# Designing a minibinder for a response regulator

How can a small protein grip a surface where oily side chains lie among charged ones? The target, a response regulator from Gammaproteobacteria, presents leucines, isoleucines and a tyrosine beside several acidic groups. A binder has to cover the nonpolar surface while leaving those acids with water or a polar partner. All structures here are computer models, and the outcomes are predicted from them rather than measured.

Target sequence: MKKILIIEDDDFKAQSLRDVFSTQSHDYHVTHVGALSEAISEINENEYFLILVDMAIPSHPSKVGGGSPISLLTGGIDILLELQYLGRSDPCIVVTQYPDIEISQGFYGLDEAPAVLNSELGCSVLACIKYDDENNEWEKQLSEILIKL

Starting binder, 65 residues: MKKRRKITPKQLKSIRERFDRLKFFYDYLESGGDPDDDDDKVLLKYYKRQIDYFKKLIEEFEEEE

Here is the predicted structure of the unmutated complex.
């Protein structure tokens, strides 16, 4: 059984990502969380075969009586930094709706972002994929990476 | 020679910028959060760990000066 963690606050996008694993012949177990706090808890408690990370996520899950969520435009980097701190090697893929990623006040295209995340912050990702509701190119990219795992 | 640095000068600039962001969010959450909320506890612990780690990296780099 291969454990998958999906970190994504958009329910439609999260379901689209989940569907990739439900249509595969492998035995996947998918956990989905929508906030940084939940993601930190999950990676501290479990190891994953693959982690799908959105850059922009809220700090807290939506709940009554909790602290006010902060929109973290680079919250995905916070997750990558925790994995680095823990000495983890779980494969990570960034899945974003934007054509670039902000890293340390610079903006980088998705093809170059993995190298920059590594060289500037020591973070490791397999790829950064652009998600788009209007086509399946992101799904093809993700599936190709999955075959090589 | 034993005093090797864990980060490069280019990485140091990026680490300082990230340290400032982490400290900002830690301070914001510490001052305005709920100490009994489980998500606040997780985030404060996370930010504290990362802040301390980055501070140590920065200090080790500067120690050689």
């Amino acid at each position: 059984m291969k454990k998958i963690l999906i970190i994504e606050d958009d329910d439609f996008k999260a379901q689209s990502l989940r569907d990739v694993f439900s249509t595969q012949s492998h035995d996947y177990h998918v956990t989905h969380v929508g906030a940084l706090s939940e993601a930190i808890s999950e990676i501290n408690e479990n190891e994953y075969f693959l982690i799908l990370v959105d850059m922009a996520i809220p700090s807290h899950p939506s709940k009554v009586g909790g602290g006010s969520p902060i929109s973290l435009l680079t919250g995905g980097i916070d997750i990558l930094l925790e994995l680095q701190y823990l000495g983890r090697s779980d494969p990570c893929i960034v899945v974003t709706q934007y054509p670039d990623i902000e890293i340390s006040q610079g903006f980088y295209g998705l093809d170059e972002a993995p190298a920059v995340l590594n060289s500037e912050l020591g973070c490791s990702v397999l790829a950064c994929i652009k998600y788009d509701d209007e086509n399946n190119e992101w799904e093809k990219q993700l599936s190709e990476i999955l075959i090589k795992l | 020679m034993k005093k090797r640095r864990k980060i490069t000068p280019k990485q140091l600039k990026s680490i300082r910028e990230r340290f400032d962001r982490l400290k900002f969010f830690y301070d914001y959450l510490e001052s305005g959060g709920d100490p009994d909320d489980d998500d606040d506890k997780v985030l404060l612990k996370y930010y504290k760990r990362q802040i301390d780690y980055f501070k140590k990296l920065i200090e080790e780099f500067e120690e050689e000066e």

The binder meets the target mainly through two helices. Each mutant is built from and compared with the baseline, the best design so far. Residues belong to the binder unless marked as the target's.

## The faces of both helices

Q: What does R18→E + F25→N + Y46→F + Q50→N do to binding?

A: Predicted binding is essentially unaltered, so the baseline stays. Position 18 trades a salt bridge with target D78 for hydrogen bonds to target S104, both asparagines make little contact, and F46 keeps the ring's packing. R21 and Y47 now engage target D78, which may compensate.

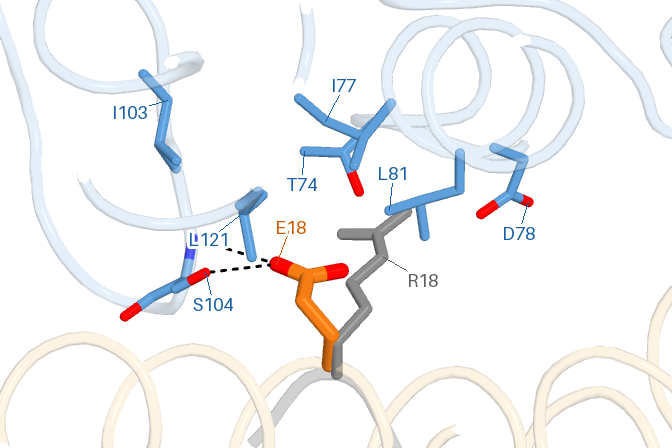
R18→E, with the old side chain gray, the new one orange, and target residues including D78 and S104 blue. In every panel, a dashed line is a polar contact in that particular model; the text counts only contacts that most of the models share.

Q: Does Q11→L + F25→M + L43→H + Q50→E send binding up, down or flat?

A: Sharply down in the prediction, with no reliable bound arrangement. Putting polar histidine where L43 meets target L36, or an acid beside target E82, could be costly, but neither is tested alone.

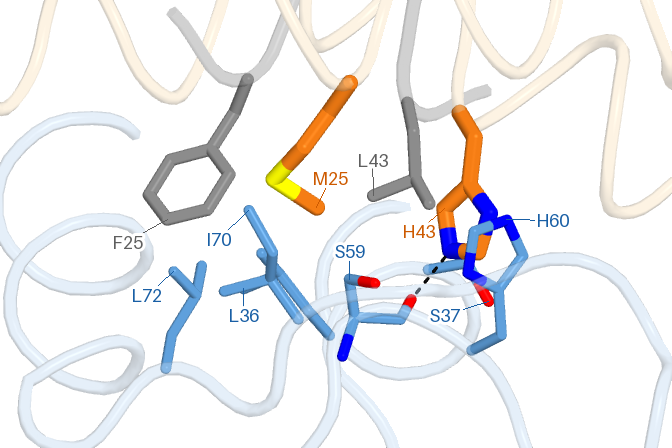
L43→H and F25→M with target L36, H60, I70 and L72.

Q: What is expected of Q11→R + R21→K + L43→Q + F54→Y relative to the baseline?

A: Likely severely impaired binding. The model cannot place this mutant with confidence. L43 again becomes polar, making it a suspect, though the other mutations may contribute.

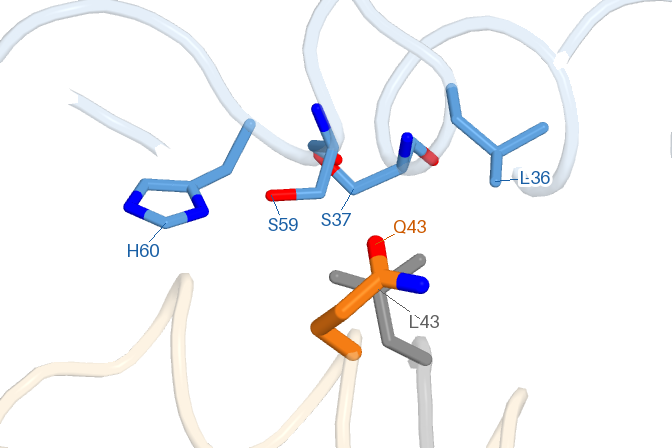
L43→Q with target L36, S37, S59 and H60.

## Beside target E120 and E82

Q: What is the binding consequence of Q11→M?

A: Little predicted change. Methionine, on helix 1, still rests against target E120 but loses the hydrogen bond to the backbone of target S119, suggesting that this bond is dispensable.

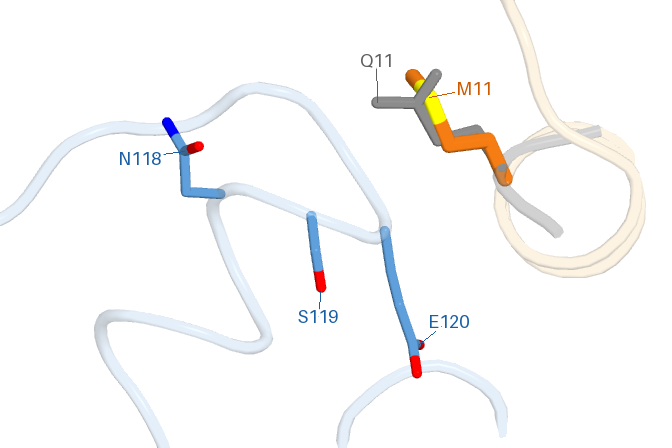
Q11→M beside target S119 and E120.

Q: Up, down or flat for R49→H?

A: Flat, as modelled. On helix 2, a salt bridge with target E82 becomes a hydrogen bond, while contact with target Y85 persists. A full positive charge seems unnecessary here.

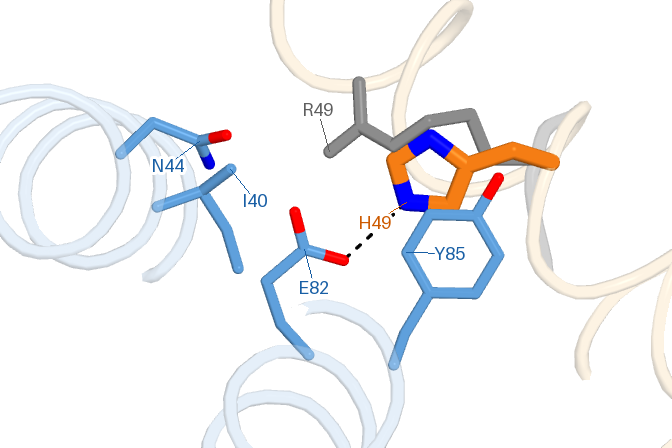
R49→H with target E82 and Y85.

Q: How should Q50→H compare with the baseline?

A: Binding is predicted to improve, and this mutant becomes the baseline. Glutamine touches target L81 and hydrogen-bonds to its backbone and to target E82. Histidine gives up the backbone bond, keeps the other contacts and adds packing against target Y85. Its flat, polar ring plausibly suits a spot where an acid adjoins nonpolar surface.

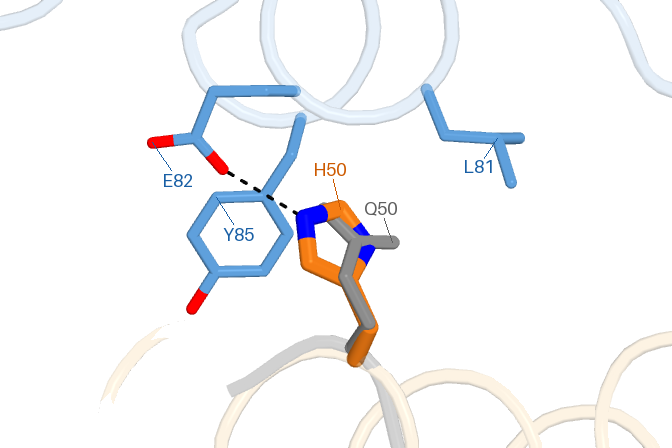
Q50→H among target L81, E82 and Y85.

Q: What happens to binding with Q11→R + V42→F + Y46→E + H50→S?

A: It is predicted to fall greatly, and no dependable complex emerges. Glutamate would replace a ring lying against target D78 and E82, inviting repulsion, while serine is probably too short to replace H50's contacts. The individual effects cannot be separated.

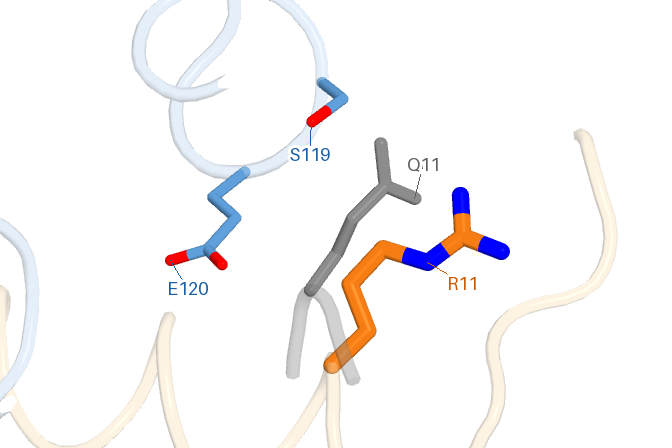
Q11→R near target S119 and E120, with the mutant laid onto the earlier design's pose.

Q: Is binding up, down or flat with K10→R?

A: Computed binding is flat, so lysine stays. Both side chains form a salt bridge from helix 1 to target E120. Arginine exchanges packing on that residue for a hydrogen bond to target Y108, apparently an even trade.

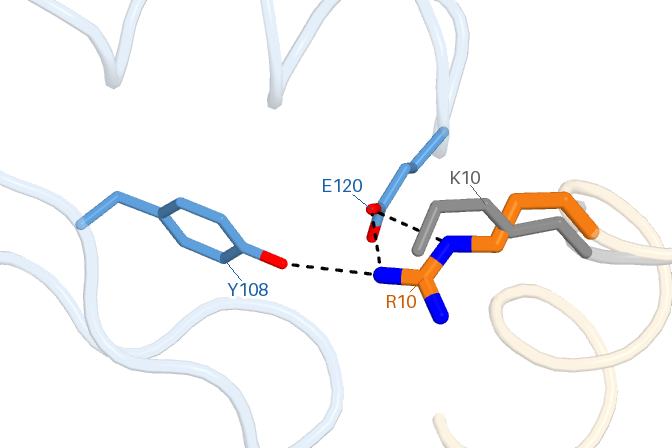
K10→R with target Y108 and E120.

## Around target D78 and the H60 loop

Q: What is the expected outcome of Y46→V?

A: Likely impaired binding. Valine still touches target I40 and E82 but loses tyrosine's packing and backbone hydrogen bond with target D78. H50 and Y53 also lose contact with target Y85, so the large ring may help seat helix 2.

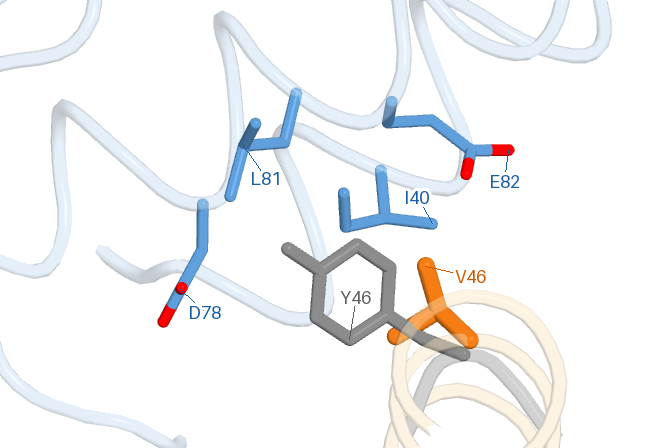
Y46→V with target I40, D78 and E82.

Q: How does L22→I affect binding?

A: Predicted binding is about the same. Either isomer on helix 1 only grazes target D78, leaving little contact to gain or lose.

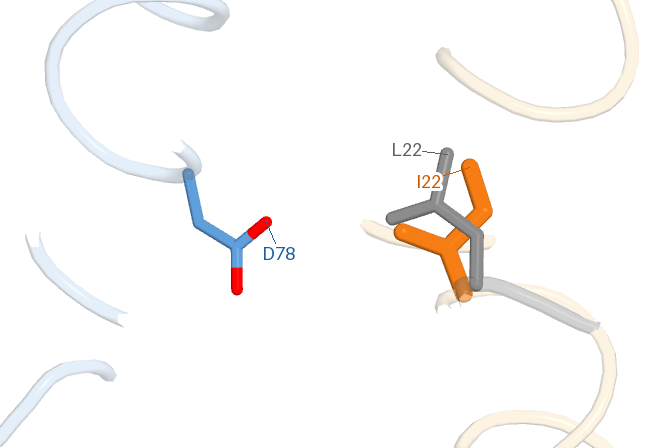
L22→I near target D78.

Q: Up, down or flat for E17→V + F25→N + D39→F + H50→N?

A: Down, by prediction. V17 keeps its predecessor's contacts, but F39 forfeits a salt bridge to target K63 and a hydrogen bond to target S37. N25 loses target L72, and N50 scarcely reaches target E82. Any of these losses could matter.

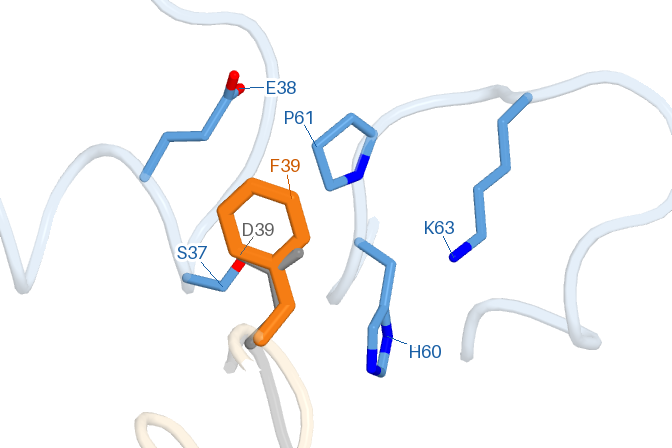
D39→F with target S37, H60, P61 and K63.

Q: How is I15→T expected to compare with the baseline?

A: Likely comparable. Neither residue at this helix 1 position makes lasting contact with the target. K10's salt bridge to target E120 disappears without evident cost.

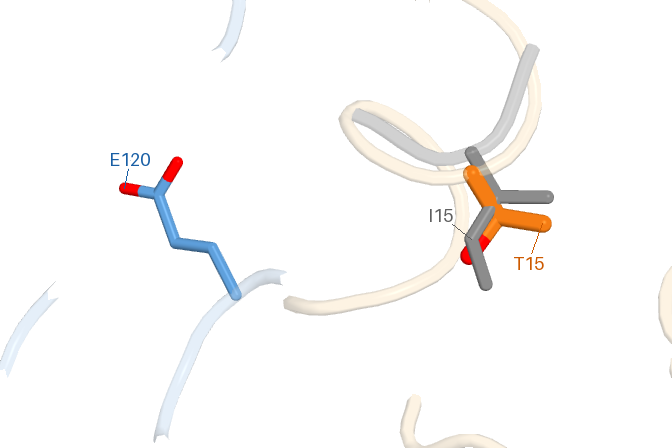
I15→T with target E120.

Q: What is the binding consequence of L43→Y?

A: Greatly reduced predicted binding, with no trustworthy placement of the binder. Leucine, on helix 2, nestles among target L36, S37, S59 and H60. Tyrosine may be too bulky or too polar for this niche. Since this mutation acts alone, it strengthens the suspicion about histidine and glutamine at the same position.

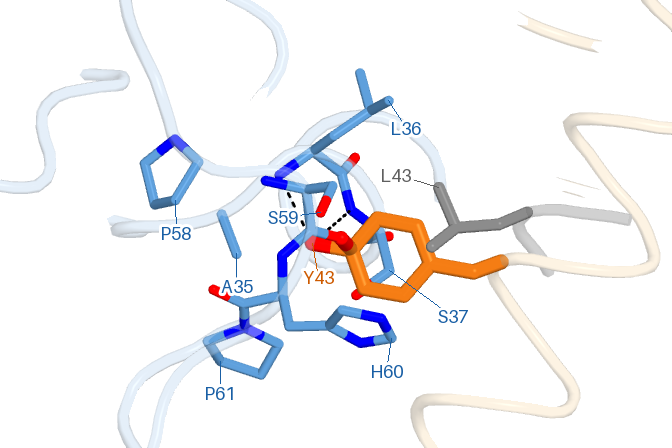
L43→Y among target L36, S37, S59 and H60.

## Helix 1 near target S104 and L121

Q: Does S14→M + E17→S + D37→W + V42→Y move binding up, down or not at all?

A: Far down in the model, which finds no convincing complex. Larger residues at positions 14 and 42 may crowd the interface, and tryptophan cannot reproduce the salt bridge from loop residue D37 to target K63. The cause remains unresolved.

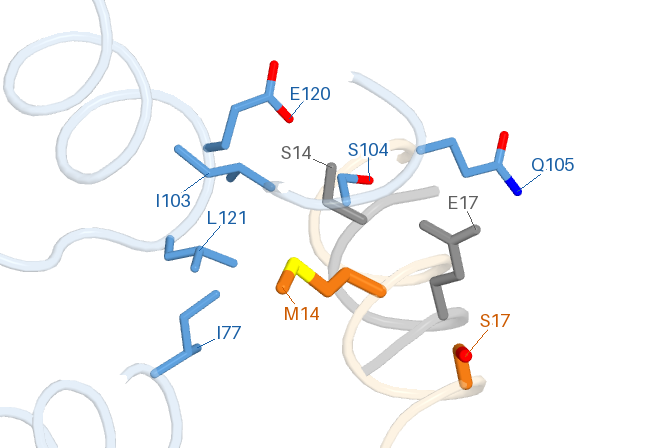
S14→M and E17→S with target S104, Q105, E120 and L121.

Q: What is expected of S14→A + F25→N + D37→E + H50→N?

A: Likely impaired binding. A14 loses hydrogen bonds to target S104 and E120 but gains contact with target L121, and E37 preserves the bridge to target K63. Both asparagines lose most of the contact made by the rings they replace. This pair is tolerated in the first mutant, whose baseline lacks H50, so losing histidine's advantage is a plausible explanation.

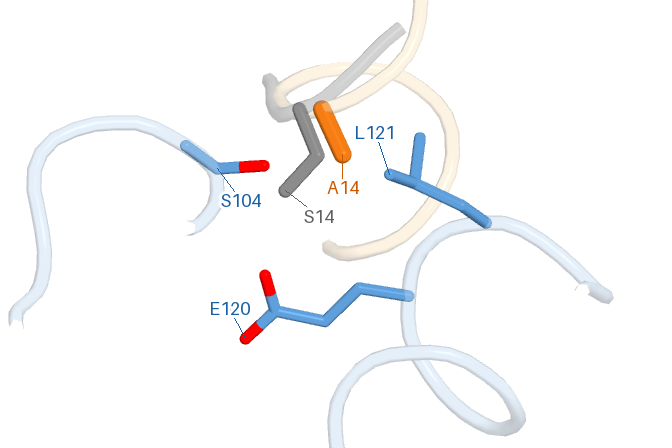
S14→A beside target S104, E120 and L121.

Q: What does R4→P + K10→R + S14→A + E17→I do to binding?

A: Predicted binding is enhanced, and all four mutations join H50 in the baseline. A14 swaps serine's hydrogen bonds for packing against target L121. I17 lies against target S104 and Q105 as glutamate does, but removes a negative charge near an acidic surface. R10 keeps the bridge to target E120, and loop position 4 remains without steady contact.

Elsewhere, K2 reaches target Y85, R5 hydrogen-bonds to the backbone of target L121, and R21 moves its salt bridge from target E102 to target D78. A less polar helix face and a better placed N-terminal loop may both help, but no single mutation can take the credit.

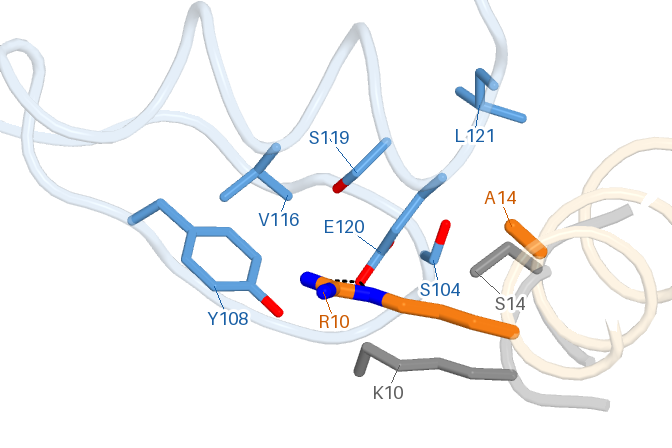
S14→A and K10→R with target S104, Y108, E120 and L121.

## The target helix from D78 to Y85

Q: Up, down or flat for Y46→F?

A: Flat in the prediction, so tyrosine stays. Phenylalanine keeps the packing against target I40, D78 and E82 without the backbone hydrogen bond, while R21 shifts from target D78 to target T74. Set beside the valine result, this suggests that the ring matters more than its hydroxyl.

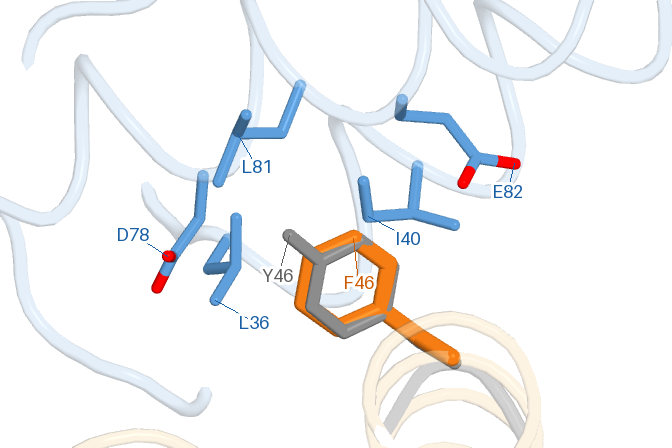
Y46→F with target I40, D78 and E82.

Q: How should L29→M + Y46→H + R49→H + H50→Y compare with the baseline?

A: Binding is expected to be severely impaired. M29, like leucine, hardly meets the target, and H46 and Y50 retain their predecessors' packing. Target E82 loses its salt bridge from position 49 and its hydrogen bond from position 50, though it gains a bond from H46. The K2 and R5 contacts also vanish. With so much packing intact, the contacts only partly explain the drop.

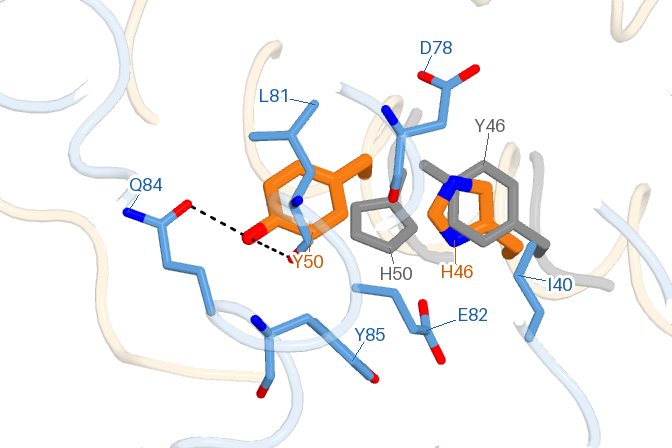
Y46→H and H50→Y with target D78, L81, E82 and Y85.

Q: What is the binding consequence of M1→P?

A: Predicted binding is essentially unaltered, and methionine stays. At the tip of the N-terminal loop, either residue merely brushes target Y85.

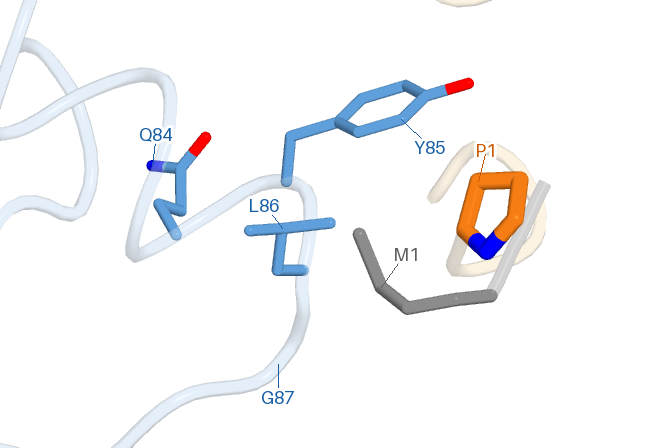
M1→P near target Q84 and Y85.

## The whole interface

The best design carries R4→P + K10→R + S14→A + E17→I + Q50→H. It is predicted to bind better than the starting binder, with a confidently modelled interface.

Final binder: MKKPRKITPRQLKAIRIRFDRLKFFYDYLESGGDPDDDDDKVLLKYYKRHIDYFKKLIEEFEEEE

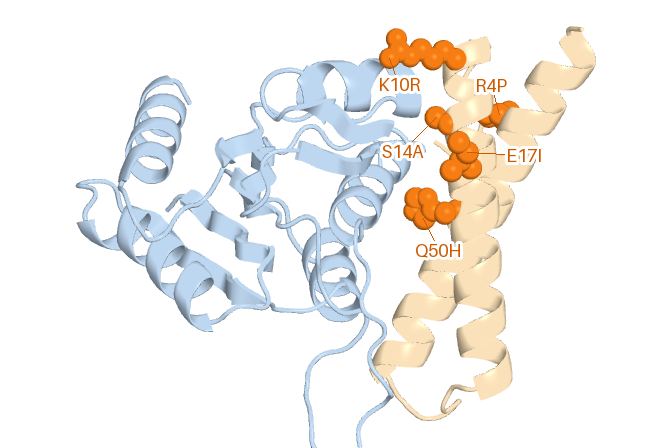
The final complex, with the target pale blue, the binder pale orange, and side chains that differ from the start as orange spheres.

What does this target want from a binder? On helix 2, the predictions favor leucine at 43 in the niche by target L36 and H60, tyrosine or phenylalanine at 46 across target I40, D78 and E82, and histidine at 50, which both hydrogen-bonds to target E82 and lies against target L81 and Y85.

On helix 1, they favor small alanine at 14 and nonpolar isoleucine at 17, though the evidence covers these only in combination with P4 and R10. The best model also keeps acidic D37 and D39 by target K63, basic R18 and R21 by target D78, and F25 on target I70 and L72, none of them tested alone. Positions 1, 10, 11, 15, 22 and 49 tolerate the single mutations tried.

The predictions argue most directly against tyrosine at 43 and against shrinking the ring at 46 to valine. The combined mutants add less certain warnings against polar residues at 43, acids facing target D78 or E82, short replacements for H50, and bulky residues at 14 or 42.